Our target was a winged helix-turn-helix domain-containing protein from Vibrio.

Target sequence: MSKVTQAKQVIEHVAKYGSINSIEAIRHYGITRLSAVVYSLKNTQHALKEGTRDGKFTVYVPDFDARLGALKAAQEVELRDAKTGADAARISAHYTALFMKVHQQMK

Starting nanobody, numbered sequentially rather than by an antibody scheme: QVQLVESGGGLVQAGGSLRLSCAASGIDISDYFMAWYRQDPGKQRALVARIGLYGSTYYDDSVKGRFTISRDNAKNTVHLQMNSLKPEDTAVYYCNAAIGTFDNEYWGQGTQVTVSS

Structure prediction before any mutation:
């Protein structure tokens, strides 16, 4: 089973329900190593962190500070590599949309 | 676990072409800068080409116009098209996935490229 598919399943689950734990990951997606998937999202725009525990199970929730930091760092590199002002504007528009999406999720 | 697996290296005569491929698992490369590095014996790995999330590209001056980096996010692969190869392009080439701060990097095991005269 593809690890890319598992990461997408976790991202979509958290976007829809706000969190994920290992029981949900197994039951819904067959993911037996949720912490490995969470680690692969570290410092990306989909970063997760440990939230308030639900009994004995770790719950993972969005890490908004890490998501914003990852987007800012990535934008800076892409703008540095941009060839023209038009490319820079297009890149900035993509990142502006992503920042707005993260800020909406914080509500 | 994250794996980056390179392929497409080998022996080629000067003036020839190779296409390196990097297949990623355990990450979604759409979230990462993808890059190719080379390593000469006794030296640190050197950046050859980088491709950003939204179309930015960087090439070392020595390969501009000859090499092209591309990504296929749907297949989770990255490629390096190497044209007009020279003997000085001989090296081990590594696939790299990183975010902009490079705090979270992944490396492949490398593929040998050898260009003969």
């Amino acid at each position: 089973m593809s690890k890319v598919t598992q990461a997408k399943q976790v991202i979509e689950h958290v976007a829809k329900y706000g969190s994920i734990n290992s029981i949900e990951a197994i039951r819904h997606y067959g993911i037996t190593r949720l912490s490995a998937v969470v680690y692969s999202l570290k410092n990306t725009q989909h970063a997760l962190k440990e939230g308030t525990r639900d009994g004995k199970f770790t719950v993972y929730v969005p890490d908004f500070d890490a998501r914003l930091g990852a987007l800012k760092a990535a934008q800076e590199v892409e703008l540095r590599d941009a060839k023209t002002g038009a490319d820079a504007a297009r890149i900035s528009a993509h990142y502006t949309a992503l920042f707005m999406k993260v800020h909406q999720q914080m509500k | 676990q994250v794996q980056l697996v390179e392929s497409g290296g080998g022996l080629v005569q000067a003036g020839g072409s190779l296409r390196l491929s990097c297949a990623a698992s355990g990450i979604d490369i759409s979230d990462y800068f993808m890059a190719w590095y080379r390593q000469d014996p006794g030296k640190q790995r050197a950046l050859v080409a980088r491709i950003g999330l939204y179309g930015s590209t960087y090439y070392d001056d020595s390969v501009k116009g000859r090499f092209t980096i591309s990504r296929d996010n749907a297949k989770n692969t990255v490629h390096l098209q190497m044209n007009s190869l020279k003997p000085e392009d001989t090296a081990v080439y590594y696939c790299n996935a990183a975010i902009g701060t490079f705090d979270n990097e992944y490396w492949g095991q490398g593929t040998q490229v050898t260009v003969s005269s």

Every structure and binding outcome here was computed, not measured.

## Design 1: Y54→L

We begin in the nanobody's CDR2. Y54 lay against target E78, H94, Y95 and L98, and its backbone hydrogen-bonded to E78 and R90. With Y54→L, the model judged binding less likely. Leucine kept those bonds and reached target I91 but lost L98, while binder S56 loosened its hold on E78. The smaller side chain may have filled this patch less well.

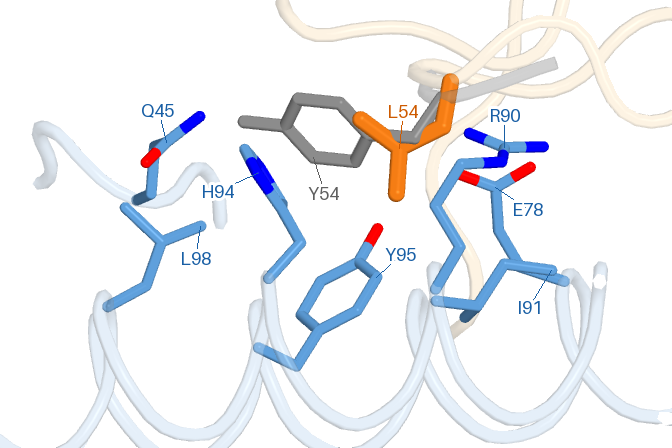
Y54→L near target E78, H94 and Y95, with the old side chain gray, the new one orange and target residues blue. Each close-up shows one of several predicted models, with close polar atoms joined by dashes; the discussion ignores those that don't recur across predictions.

## Design 2: R50→N

Binder R50, also in CDR2, formed a salt bridge with target D81, despite the like charge of target R80 nearby. R50→N left the nanobody far less likely to bind, by the model. No reliable pose emerged. Asparagine is short and neutral, so the missing salt bridge is a plausible cause.

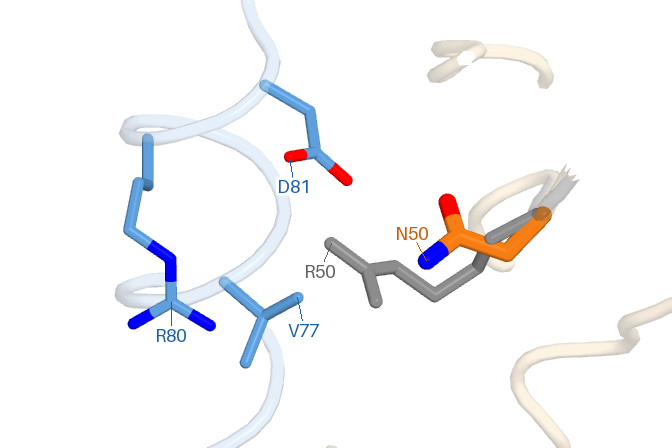
R50→N, laid onto the earlier pose, beside target V77, R80 and D81.

## Design 3: G52→K

G52→K put a long, charged side chain where CDR2 had only grazed target E78. The predicted chance of binding fell steeply, and the model could not place the nanobody with confidence. Lysine might seem a natural partner for glutamate, but there was probably no room for it.

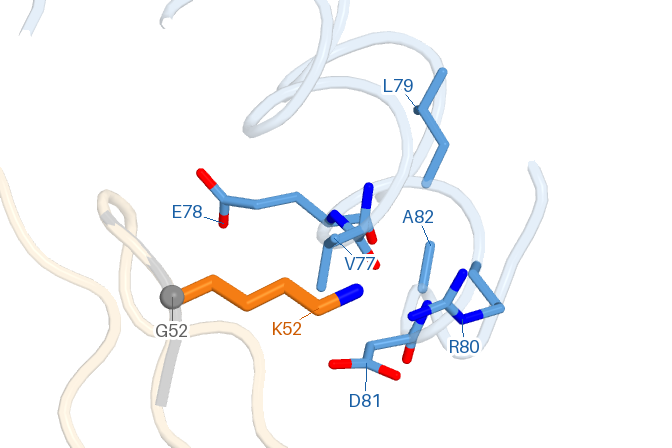
G52→K, laid onto the earlier pose, near target E78 and D81.

## Design 4: G100→A

Over in CDR3, G100 brushed target A73 and V77. G100→A made binding more likely in the model, and this became the best design so far. The new methyl group nestled against target A73 and A74, a helical surface that seems suited to a small nonpolar partner. Elsewhere, binder Y54 traded packing on target E78 for a hydrogen bond to Q45, and binder D31 and Y58 settled against target H46 and D81, respectively.

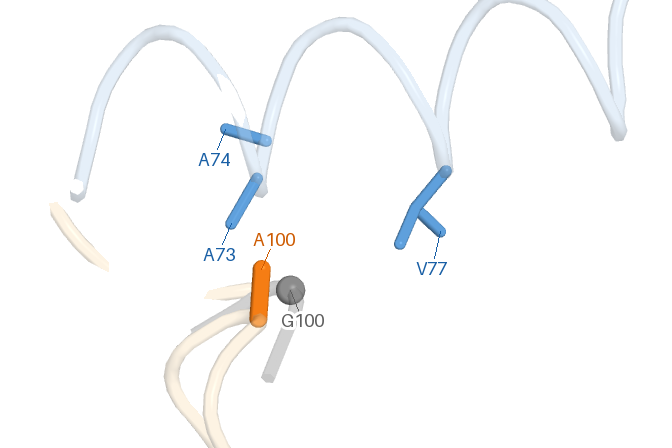
G100→A beside target A73, A74 and V77.

## Design 5: I27→P and Y59→P

With A100 carried forward, next came I27→P in CDR1 and Y59→P in CDR2. I27 had lightly touched target T5 and S40, and Y59 target K83. The pair was less likely to bind, by the model. Neither proline made a firm contact, and the CDR2 backbone lost hydrogen bonds to target E78 and R90. Proline may have distorted a loop, though we cannot say which mutation mattered.

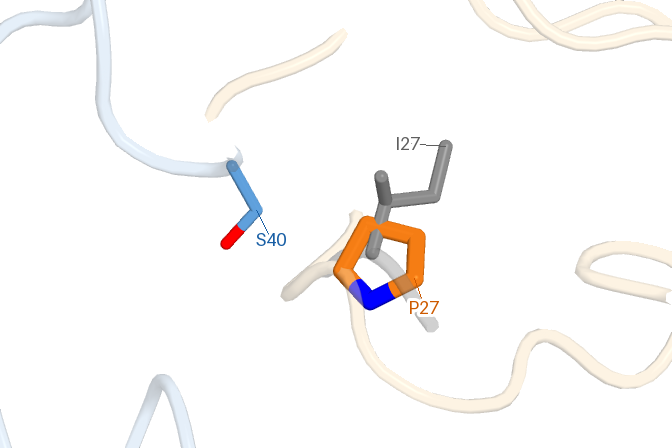
I27→P near target S40.

## Design 6: S56→K

Binder S56 sat against target E78, hydrogen-bonding through both side chain and backbone. After S56→K, the model rated binding much less likely. Lysine found a salt bridge with target D87, but its position no longer held E78, and the bridge from binder R50 to target D81 vanished. The new charge pair apparently could not repay those losses.

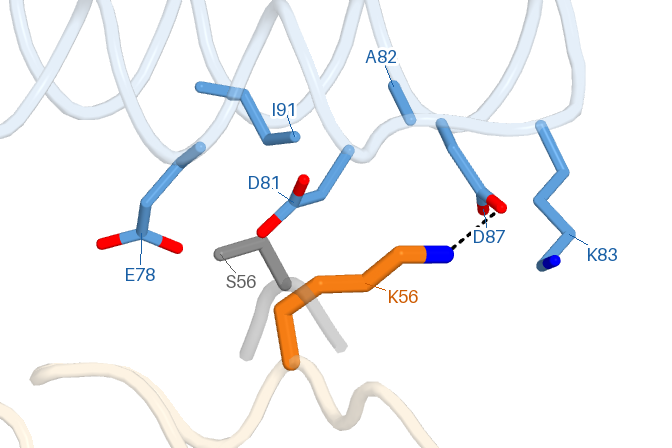
S56→K among target E78, D81 and D87.

## Design 7: D103→N

D103→N removed the charge from a CDR3 residue that hydrogen-bonded to target N43. The design was about as likely to bind, by the model, and was not kept. Asparagine made no lasting contact, which suggests that the original bond contributed little.

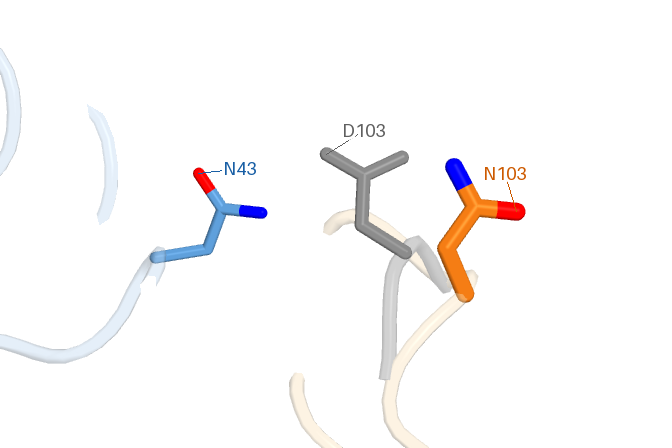
D103→N beside target N43.

## Design 8: A100→G and N104→G

In CDR3, A100 rested on target A73 and A74, and N104 hydrogen-bonded to the backbone of target K42. Together, A100→G and N104→G made predicted binding far less likely. Both glycines barely reached the target. Undoing the earlier alanine gain probably hurt, and a lost bond and floppier loop may have added to the cost.

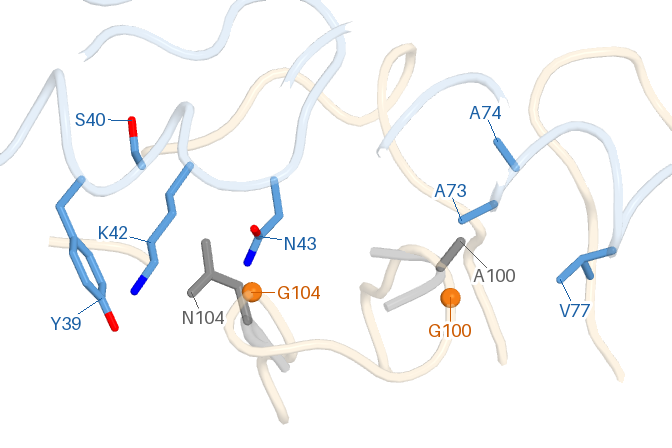
A100→G and N104→G near target K42, N43, A73 and A74.

## Design 9: L53→Y

Binder L53 met target E78 through a backbone hydrogen bond. The model found L53→Y less likely to bind. Tyrosine leaned on target A74, but that bond disappeared, as did the one from the binder's Y54 backbone to target R90. The larger ring may have nudged CDR2 out of position.

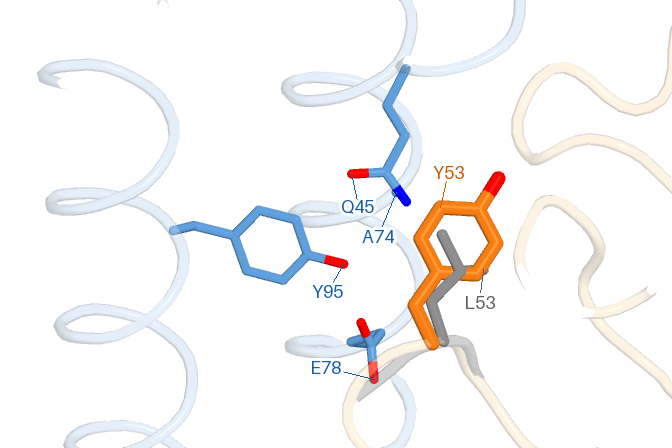
L53→Y near target A74 and E78.

## Design 10: Y54→L and I99→A

Here Y54→L returned alongside I99→A. Y54 had been packing on target H94, Y95 and L98 and hydrogen-bonding to Q45, E78 and R90, while I99, in CDR3, lay against target N43. This combination was more likely to bind, by the model, and became the best design so far.

L54 packed on target E78, H94 and Y95 and kept its backbone bond to E78. A99 still touched N43, while binder A100 gained a backbone-to-backbone hydrogen bond with N43 and contact with target A70. Trimming position 99 may have let CDR3 sit closer. Y54→L alone had hurt the starting design, but I99→A was never tested alone, so the credit stays with the pair.

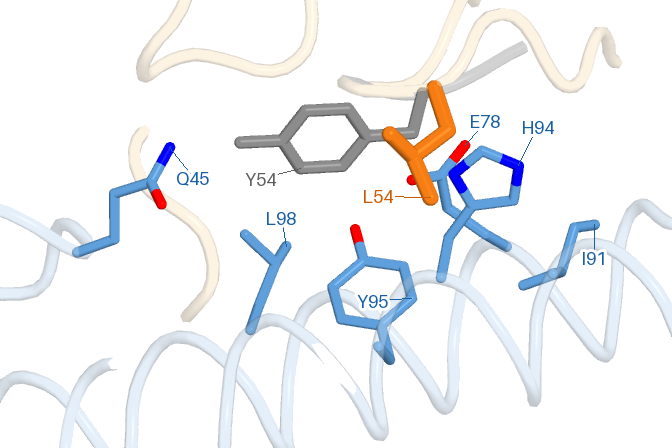
Y54→L beside target E78, H94 and Y95.

## Design 11: A100→I and T101→Y

From that design, now carrying L54, A99 and A100, came A100→I and T101→Y. A100 touched target A70, A74 and the N43 backbone, and T101 packed against and hydrogen-bonded to N43. Binding became much less likely in the model. Both larger residues found packing, I100 on target A73 and A74 and Y101 on N43 and A73, but their hydrogen bonds to N43 were gone. The bulk probably pushed the loop away.

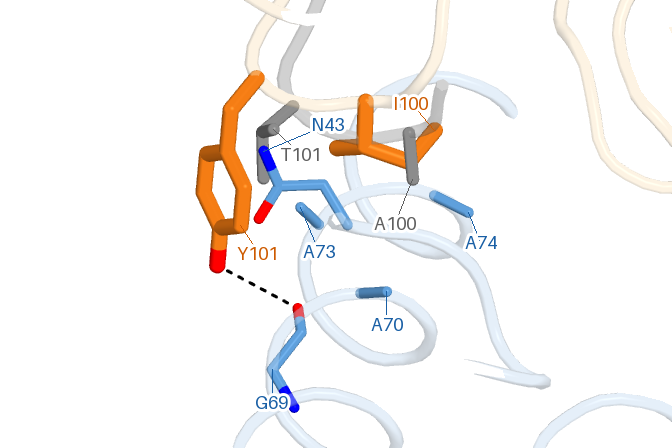
A100→I and T101→Y near target N43, A70, A73 and A74.

## Design 12: Y32→I

In CDR1, Y32 lay on target T44 and hydrogen-bonded to the backbone of target S40. Y32→I sharply lowered the modelled likelihood of binding. Isoleucine only skimmed T44, and neighboring binder D31 lost packing on target T44 and H46. The site appears to need tyrosine's reach and hydroxyl group.

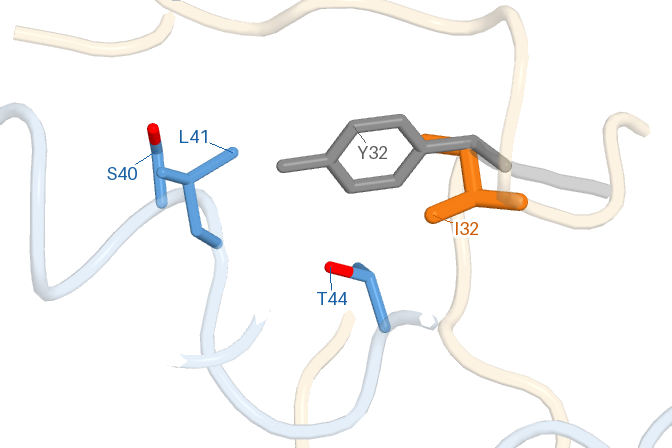
Y32→I near target S40, L41 and T44.

## Design 13: R50→W and F102→A

R50→W replaced the salt-bridge partner of target D81, and F102→A removed a CDR3 ring resting on target V77. By the model, this nanobody was far less likely to bind. It had no dependable pose. Losing arginine had been enough to do that before, so the cost of F102→A remains unknown.

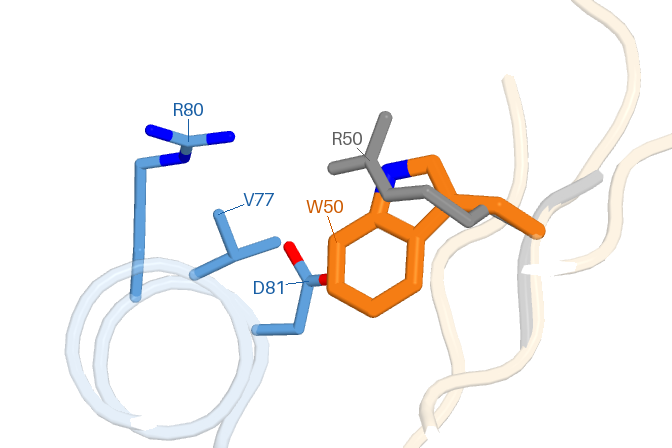
R50→W, laid onto the earlier pose, beside target V77, R80 and D81.

## Design 14: N104→P

Binder N104 now hydrogen-bonded to the backbone of target S40 and K42. N104→P left the predicted chance of binding essentially unchanged, and the best design so far stood. Proline packed on target Y39, S40 and K42, and binder D103 gained a salt bridge with K42, but binder A100 lost its bond to target N43. Gains and losses seem to have balanced.

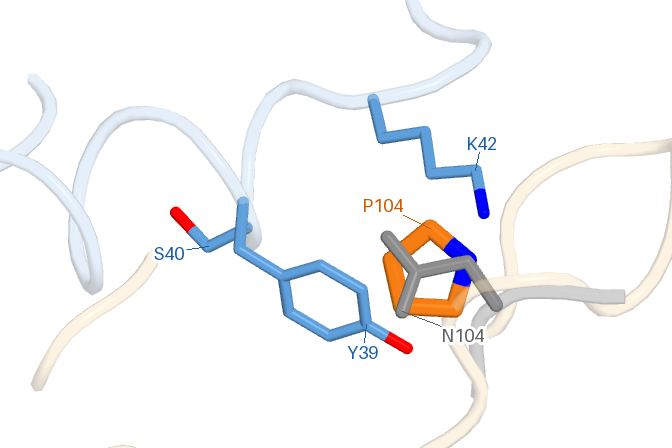
N104→P beside target Y39, S40 and K42.

## Design 15: R50→I and N104→D

R50→I and N104→D changed the residues that engaged target D81 and the S40 and K42 backbone, respectively. The model made this design much less likely to bind and gave it no convincing pose. Isoleucine cannot form a salt bridge, which fits the other replacements of R50, although aspartate's share cannot be separated.

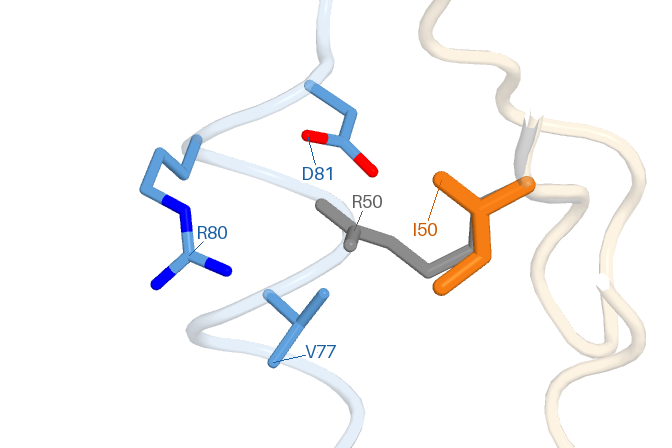
R50→I, laid onto the earlier pose, beside target V77, R80 and D81.

## Design 16: T101→V and N104→G

T101→V and N104→G removed CDR3 side chains that hydrogen-bonded to target N43 and to the S40 and K42 backbone. Predicted binding was far less likely. Valine, threonine's shape without its hydroxyl, held no steady contact, and glycine merely brushed N43. Binder A100 and F102 also let go of target N43 and V77, respectively, suggesting that the whole loop had loosened.

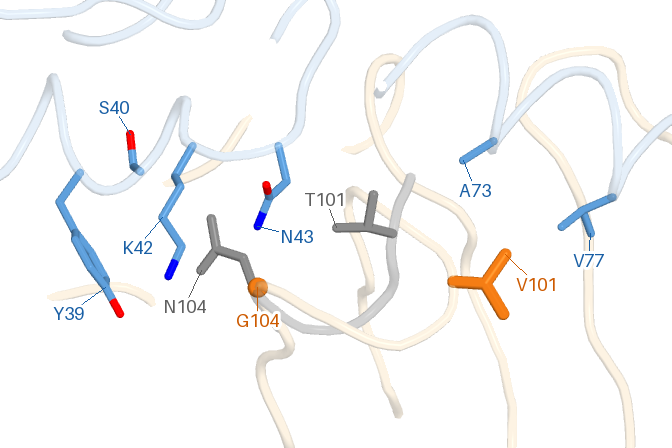
T101→V and N104→G near target S40, K42 and N43.

## Design 17: L53→S

L53→S shrank the CDR2 residue whose backbone bonded to target E78. The result was much less likely to bind, by the model. Serine kept that bond and added its own to E78, though hydrogen bonds from binder T57 to target K83 and from binder D103 to target N43 were lost. The contacts do not readily explain so large a drop. Since tyrosine also fared worse, leucine may help shape the loop.

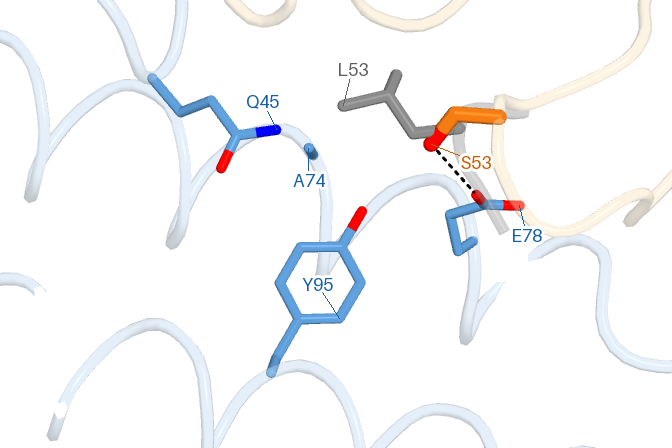
L53→S near target A74 and E78.

## What the target wants

The best overall was design 10, carrying Y54→L, I99→A and G100→A. By the model, it was far more likely to bind than the start, with moderate confidence in the interface.

Final nanobody: QVQLVESGGGLVQAGGSLRLSCAASGIDISDYFMAWYRQDPGKQRALVARIGLLGSTYYDDSVKGRFTISRDNAKNTVHLQMNSLKPEDTAVYYCNAAAATFDNEYWGQGTQVTVSS

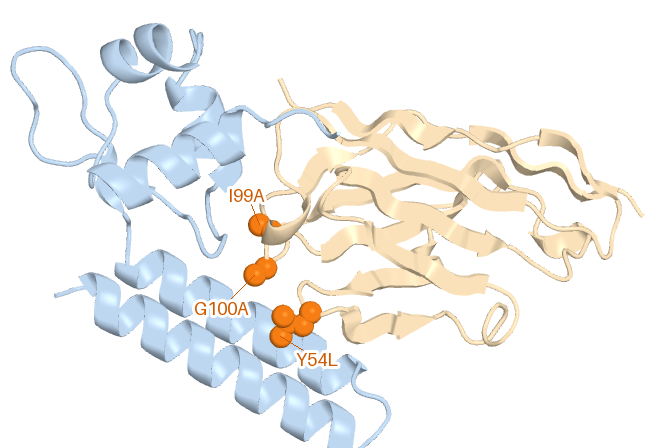
The final complex, with the target pale blue, the binder pale orange and side chains that differ from the start as orange spheres.

So what do the predictions favor? In CDR2, they favor R50 paired with target D81, glycine at 52, leucine at 53 and a small hydrogen-bonding S56 against target E78. Position 54 offers a hydrophobic side chain to target H94 and Y95, with leucine favored only alongside A99 and A100. In CDR1, Y32 should reach target S40 and T44. Binder D31, F33 and T57 also contact the target but were never varied.

In CDR3, the model favors alanines at 99 and 100, close to target N43 and the A70 and A74 surface, with T101 bonded to N43. There is some freedom at 103 and 104, which tolerated asparagine and proline, respectively.

The predictions argue against replacing R50, putting lysine at 52 or 56, enlarging 100 and 101 together, and probably glycine at 104. A new contact often failed to compensate when the existing hydrogen bonds gave way.